The target is a DUF3343 domain-containing protein from Eubacteriales. Its binding site combines a strand near the C-terminus with a neighboring surface of strands and loops, where hydrophobic side chains mix with several arginines.

Target sequence: MIRDHYGLAAFRSRQQAIYFANQLQRAGVRASTVNTPREVSLGCGISVRFDPGQMAKAQSLLRRTNPTTLIGLYDATRDERSVALKRVSTSSF

Starting minibinder, 82 residues: GLSIMFYEIDGTTYAIVDRDGRRIYVRIIREYEDPNPSPNEEPETITFPVIGADDGDENPTLSEDEMLILIVQFLIWREDNQ

Backbone model:
């Protein structure tokens, strides 16, 4: 049973994630950041959750700005106890 | 606090999500189901099913934020160990 569907962009840099989220918001895309608590054993990482219906805008923005700490762009579907994640290309090459 | 630890058994990656001493176990499954993906999507799907907990809860779950944190930490871990 699908409970949620979202676009997800994962970054190593908080500043680049916030910049990306702000650019999406300026383009009319609902977006918010999800921070990793400092106590998590593997260290920092941050993601931007956004409207999956706007995936093409997110993809275009990432291709244009080419942020250096982007881990990837993903389509995520959550059900009761799991998430399924598919990677969306952000490279022109 | 929250902590996440990854480990591998027989080629399969698992995660332990520990929230204040309560451990929830996740199996991380990589599947290549679509040989002809759309031009903008890779064929691999990665799933993160919760498979159990230490406290006898028969239906353990992770919160939305915990699941997102787990996903990002897995992606980081994968890059650092390749």
């Amino acid at each position: 049973m699908i409970r949620d569907h979202y676009g997800l962009a994962a970054f190593r840099s908080r500043q680049q994630a916030i910049y990306f989220a702000n650019q999406l918001q300026r383009a009319g895309v609902r977006a918010s950041t999800v921070n990793t608590p400092r106590e998590v054993s593997l260290g920092c990482g941050i993601s931007v959750r956004f409207d999956p219906g706007q995936m093409a805008k997110a993809q275009s923005l990432l291709r244009r700005t080419n942020p250096t700490t982007l881990i990837g762009l993903y389509d995520a579907t959550r059900d009761e106890r799991s998430v399924a994640l598919k990677r969306v290309s952000t490279s022109s090459f | 606090g929250l902590s996440i630890m990854f480990y591998e058994i027989d080629g399969t990656t698992y995660a332990i999500v520990d929230r204040d001493g309560r451990r929830i176990y996740v199996r991380i499954i990589r599947e290549y189901e679509d040989p002809n993906p759309s031009p903008n999507e890779e064929p691999e799907t990665i799933t993160f099913p919760v498979i159990g907990a230490d406290d006898g809860d028969e239906n353990p779950t992770l919160s939305e934020d915990e699941m997102l944190i787990l996903i990002v930490q897995f992606l980081i871990w994968r890059e650092d160990n390749q």

The binder's fourth strand pairs with target R81 to R87, while its helix lies across target Y6, V34, R49 and Y74 and reaches R12. Nothing here is measured: both structures and outcomes are computed predictions. Each variant makes substitutions in the binder and is compared with the baseline, the best design so far.

## Variant 1: V50P+L68F

With V50P+L68F, is binding tightened or loosened? Loosened, the prediction says. Binder V50 forms a backbone-to-backbone hydrogen bond with target R81, and proline, lacking an amide hydrogen, gives up that pairing while keeping another bond to R81. F68 retains leucine's packing on target Y6, L8, V34 and R49 and adds S47, but binder E79 loses its salt bridge to target R12. Either substitution could be responsible.

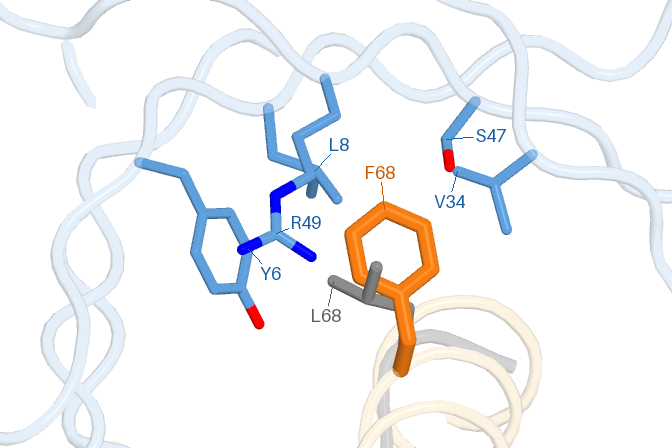
L68F beside target Y6, L8, V34, S47 and R49, with the old side chain gray, the new one orange and target residues blue. Only one of the repeated predictions is pictured each time, with dashes for its possible hydrogen bonds; some don't hold up in repeat predictions, and the text doesn't count them.

## Variant 2: R30E+L68D

Should we expect R30E+L68D to change binding? Yes, for the better. Position 30, in the binder's third strand, makes no lasting target contact either way. On the helix, D68 gives up some of leucine's packing but keeps target V34, hydrogen-bonds to Y6 and forms a salt bridge with R49. A carboxylate probably suits this partly polar patch, though R30E may contribute. Both substitutions enter the baseline.

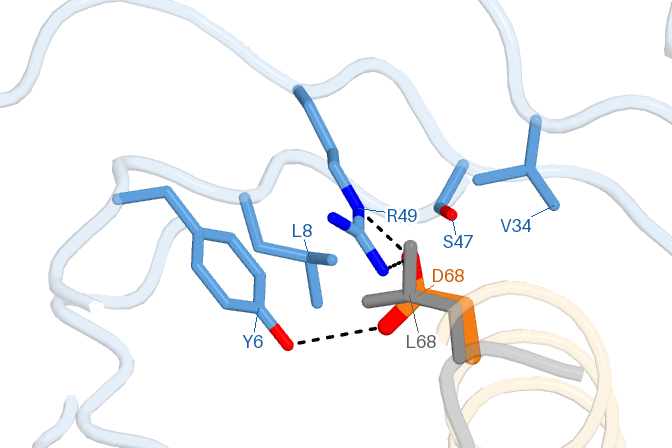
L68D with target Y6, L8, V34, S47 and R49.

## Variant 3: E44Q+E64K

What does E44Q+E64K do to binding strength? It is predicted to be unaffected. Binder position 44 pairs with target R87 through its backbone, which glutamine does equally well. On the helix, E64 bridges to target R49 but sits near the like-charged D4. Lysine bridges to D4 instead, plausibly an even trade.

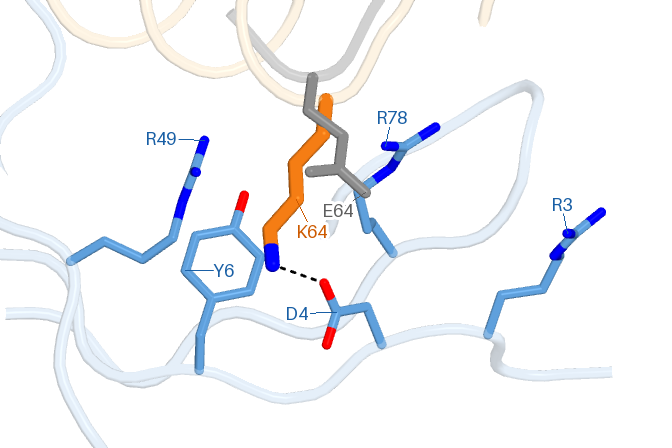
E64K with target R3, D4, Y6, R49 and R78.

## Variant 4: G1D+N59F

Does G1D+N59F leave affinity intact? Yes, predicted affinity holds. The binder's first residue only grazes target E39, before and after. In a binder loop, F59 replaces asparagine's hydrogen bond to target R81 with packing on the same residue, which may compensate.

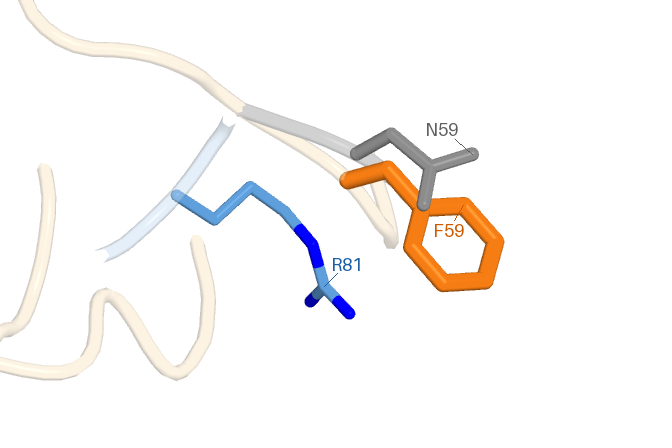
N59F beside target R81.

## Variant 5: L62G+D80L

Does L62G+D80L tighten or loosen binding? It loosens predicted binding drastically, leaving no reliable placement of the binder. In the baseline, the backbone of binder L62 hydrogen-bonds to target R78, and binder D80 bridges to target R12. Glycine could make the loop too flexible, and leucine cannot form the salt bridge, but without a trustworthy structure these remain guesses.

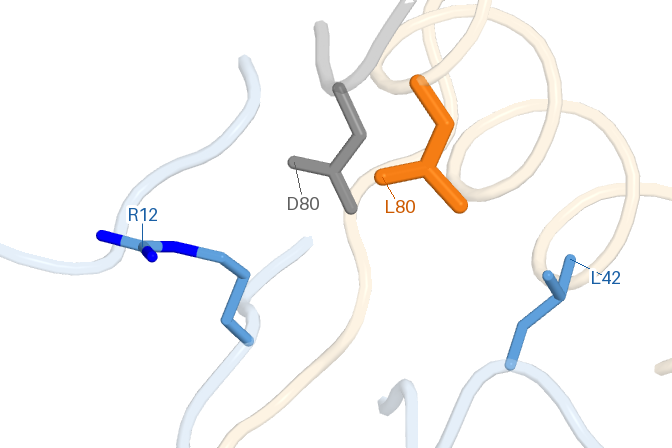
D80L with target R12 and L42.

## Variant 6: E64V+I76L

Is E64V+I76L expected to preserve binding or change it? Change it, for the worse. Binder V64 still packs on target R78 but loses glutamate's bonds to R49. Unlike lysine, it gains no charged partner in return, and valine also fits helices poorly. Binder L76 touches target R12 and I71 just as isoleucine does, so suspicion leans toward position 64.

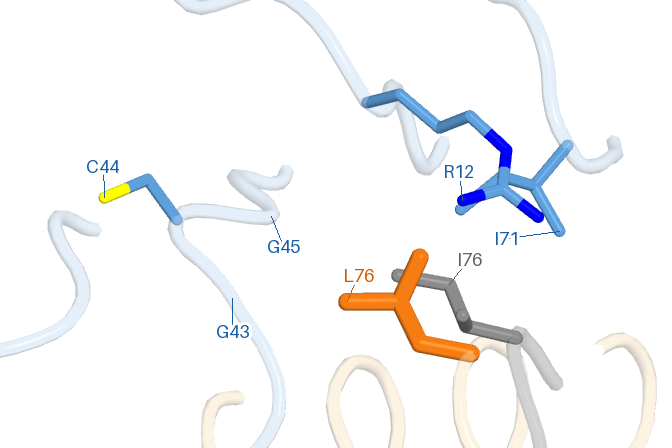
I76L with target R12, G43, C44, G45 and I71.

## Variant 7: E42Y+L62M

How does E42Y+L62M affect binding strength? The prediction hardly moves. Both sit in binder loops: Y42 packs on target R87 as glutamate does, while M62 loses the backbone hydrogen bond to target R78. Binder E64 also loses its salt bridge to target R49, so neither bond seems essential.

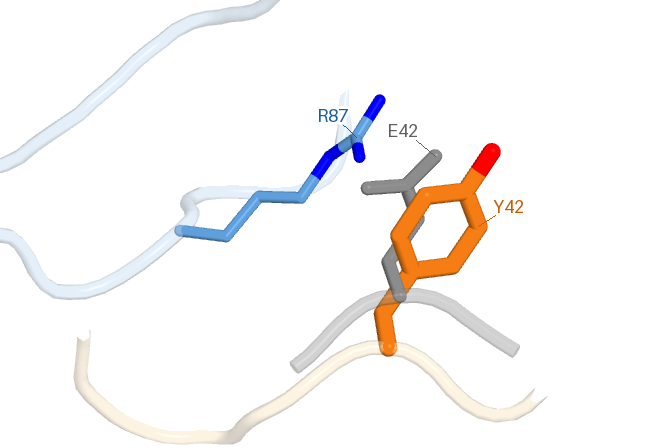
E42Y beside target R87.

## Variant 8: E42K+P49E

Is affinity preserved with E42K+P49E? Predicted affinity actually rises. Binder K42 keeps the packing on target R87 and adds a hydrogen bond to the backbone of target I71, a natural job for a long donor side chain. Binder P49 only skims target R81 and S82, whereas E49 packs on S82, and removing proline may also help the pairing strand. The credit can't be divided, and both join the baseline.

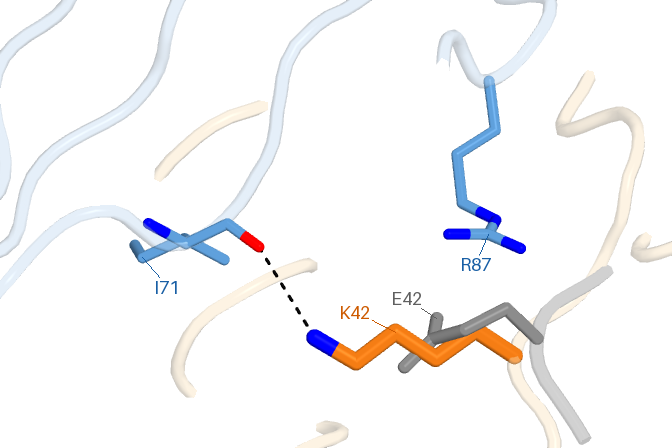
E42K with target I71 and R87.

## Variant 9: F48L+E79I

With F48L+E79I, is binding tighter or looser? Seemingly neither, in the model. Binder L48 keeps the backbone pairing with target V83 but stops packing on L85, which binder I46 now touches. At the helix's far end, I79 gives up the salt bridge to target R12, perhaps tolerable because binder D80 still supplies one.

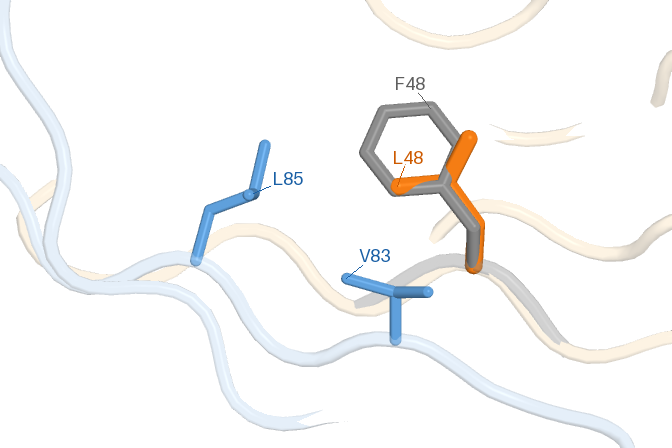
F48L with target V83 and L85.

## Variant 10: F48R+V50I

Should we expect F48R+V50I to leave binding intact? No, it is predicted to be far weaker. Both binder residues keep their backbone pairing, to target V83 and R81 respectively, but the packing on L85 and R81 disappears. Leucine at 48 also loses L85 without penalty, so the likelier problem is arginine's charge beside hydrophobic V83 and L85. A role for V50I can't be excluded.

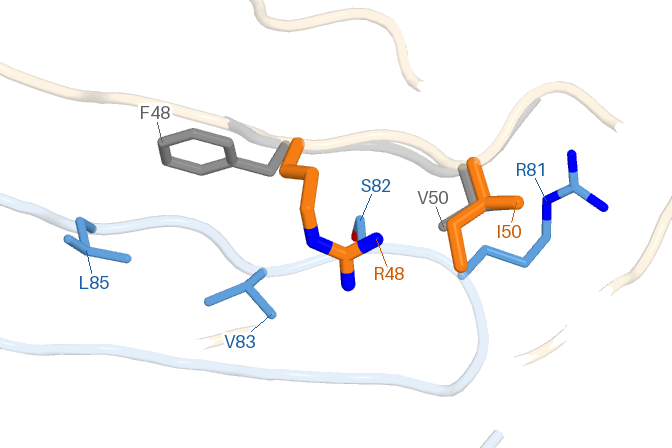
F48R+V50I with target R81, S82, V83 and L85.

## Variant 11: V50L+D68E

What is the impact of V50L+D68E on binding strength? Essentially none is predicted. Binder L50 preserves both pairing and packing with target R81. The longer E68 keeps the hydrogen bond to target Y6 and packs on R49 instead of bridging to it, which suggests either acid can serve.

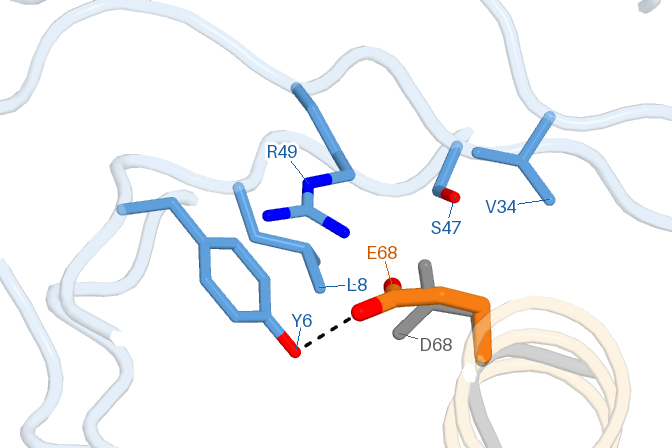
D68E with target Y6, L8, V34, S47 and R49.

## Variant 12: V50P+W77Y

Does affinity survive V50P+W77Y? Yes, by prediction it is intact. Binder P50 again breaks the backbone pairing with target R81, though here it packs on that residue. Helix position 77 has no lasting target contact either way. This hints that L68F is the trouble in variant 1, although the baselines differ.

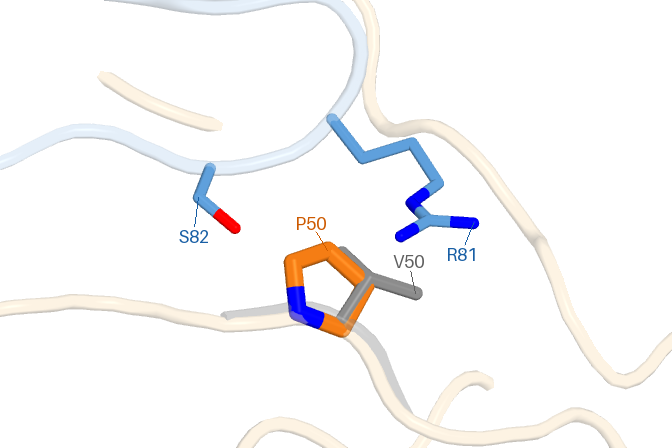
V50P with target R81 and S82.

## Variant 13: E64R+M67E

Does E64R+M67E strengthen or weaken binding? Neither, by the look of the prediction. Binder R64 bridges to target D4 but now faces the like-charged R49, mirroring glutamate's situation. A turn along the helix, E67 keeps methionine's packing on target V83 and adds a salt bridge to R78, with no net gain.

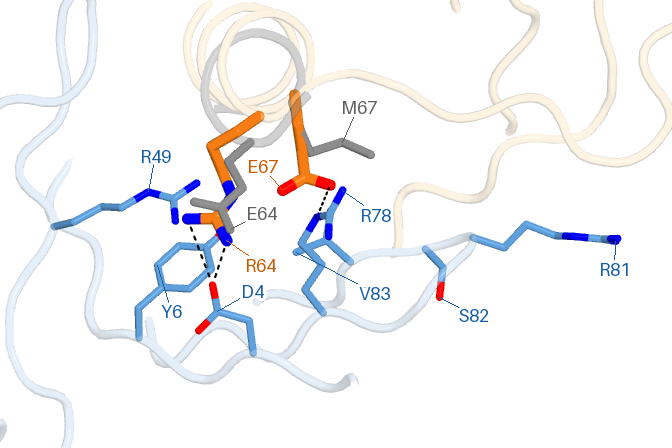
E64R+M67E with target D4, Y6, R49, R78, R81, S82 and V83.

## Variant 14: E44R+I46Y

Would we expect E44R+I46Y to alter binding? No, it should stay much the same. These binder strand positions keep their backbone bonds to target R87 and L85, which need no particular side chain. The larger Y46 also reaches target Y74, while binder K42 slips off target R87.

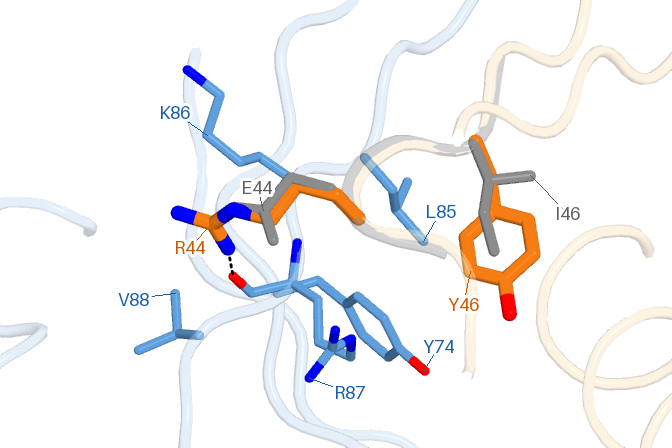
E44R+I46Y with target Y74, L85, K86, R87 and V88.

## Variant 15: D65N+M67A

How does binding strength respond to D65N+M67A? Its predicted value is about the same. On the binder helix, neutral N65 loses aspartate's salt bridge to target R49 and its packing on V34, and small A67 scarcely reaches target V83. Binder E64 and D68 still engage target R49, which may cushion the loss.

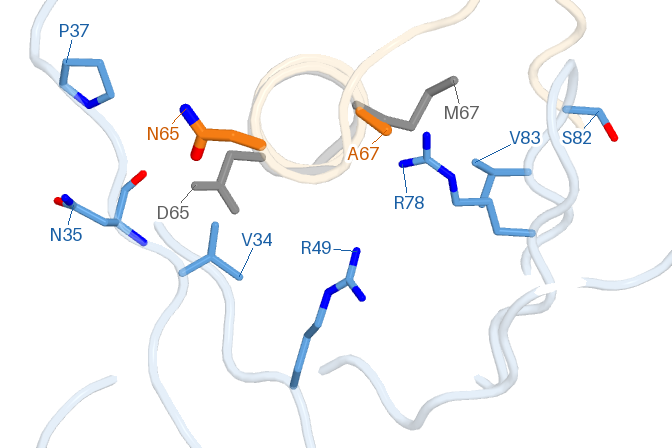
D65N+M67A with target V34, N35, P37, R49, R78, S82 and V83.

## Variant 16: L62Y+S63E

Does L62Y+S63E leave affinity intact? Yes, as modelled. Binder Y62 trades a backbone bond to target R78 for packing on R78, E80, R81 and S82, plus a hydrogen bond to the backbone of D79. Its loop neighbor at 63 goes from brushing target R78 to no lasting contact. The contacts don't explain why the broader footprint earns nothing.

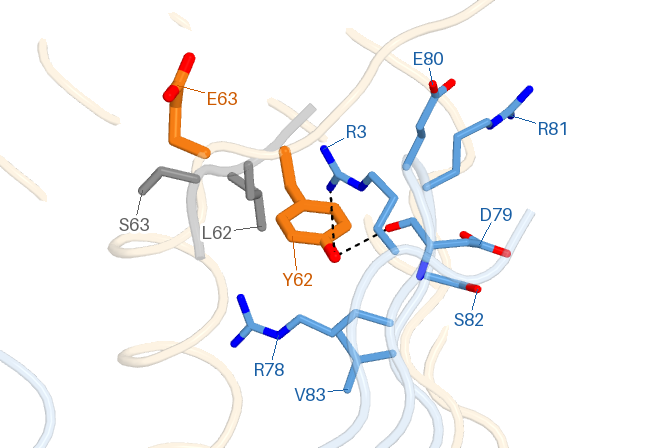
L62Y+S63E with target R3, R78, D79, E80, R81, S82 and V83.

## Variant 17: E49K+V72Y

With E49K+V72Y, is binding tightened or loosened? Neither, according to the prediction. Binder K49 packs on target S82 as glutamate does, suggesting charge matters little there. On the helix, V72 rests on target G45, I46 and S47. Tyrosine keeps G45, shifts toward A10 and F11, and hydrogen-bonds to the F11 backbone, so there appears to be room for a ring.

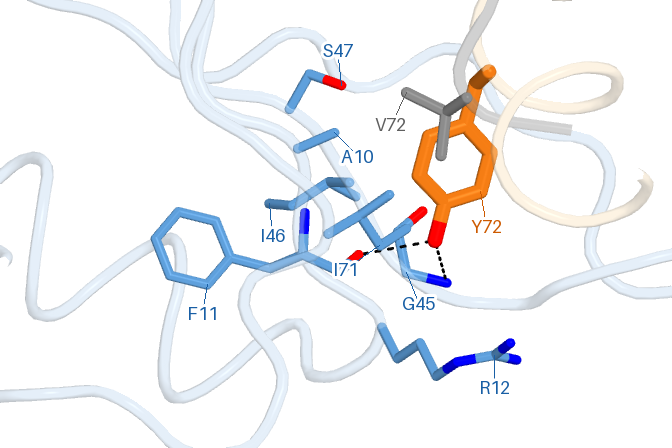
V72Y with target A10, F11, R12, G45, I46, S47 and I71.

## Variant 18: S3T+N59Q

Should we expect S3T+N59Q to change binding or leave it intact? Leave it intact. In the binder's first strand, T3 touches target S41, where serine has no lasting contact. Binder Q59 loses the hydrogen bond to target R81, which again looks dispensable.

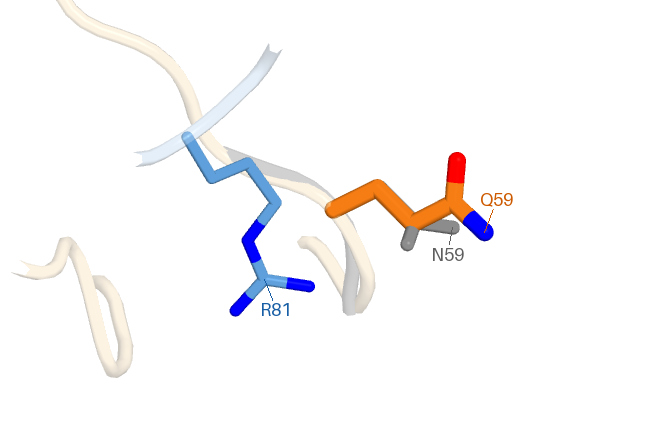
N59Q beside target R81.

## Variant 19: L2A+L75Q

What does L2A+L75Q do to binding strength? Predicted strength falls sharply. Binder L2 only brushes target E39, and alanine loses even that. On the helix, L75 packs on target I71 and Y74, while glutamine keeps I71 and hydrogen-bonds to Y74 instead. A polar amide is probably costly in this hydrophobic spot, though L2A could also disturb the binder's fold.

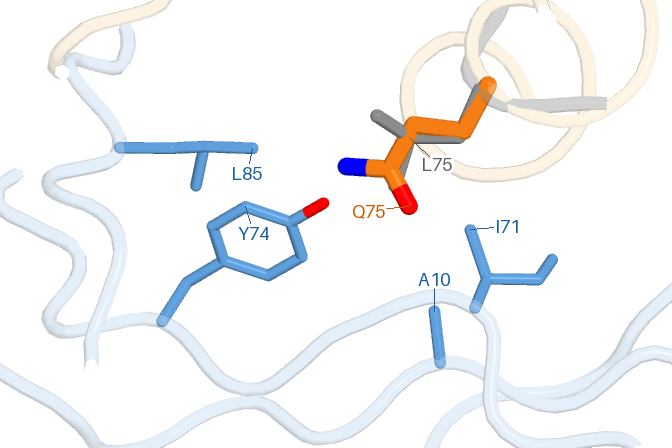
L75Q with target A10, I71, Y74 and L85.

## The best design

The best design is variant 8, carrying R30E+E42K+P49E+L68D. It is predicted to bind far better than the start, with a confidently modelled interface.

Final sequence: GLSIMFYEIDGTTYAIVDRDGRRIYVRIIEEYEDPNPSPNEKPETITFEVIGADDGDENPTLSEDEMDILIVQFLIWREDNQ

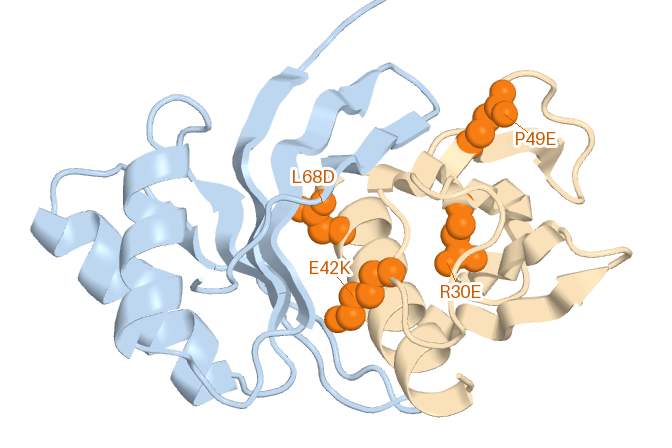
The final complex, with the target pale blue, the binder pale orange and side chains that differ from the start as orange spheres.

## What this target wants

The predictions favor a binder strand, positions 44 to 50, paired with target R81 to R87, beside a helix that matches the target's mixed surface. Substitutions come in pairs, so individual preferences are inferences.

Binder positions 48 and 75 appear to need hydrophobic side chains: phenylalanine or leucine beside target V83 and L85, and leucine against target I71 and Y74. Binder position 68 favors an acid facing target Y6 and R49, and position 64 accepts either charge between target D4 and R49. Lysine at binder 42 and glutamate or lysine in place of binder P49 also fit well. Binder positions 44, 46, 59, 67 and 72 tolerate change, though extra contacts there bring no clear predicted gain.

The predictions argue against arginine at binder 48, glutamine at 75, phenylalanine at 68 and valine at 64. They also favor keeping binder D80 paired with target R12 and avoiding glycine at binder 62, since changing both leaves no dependable complex.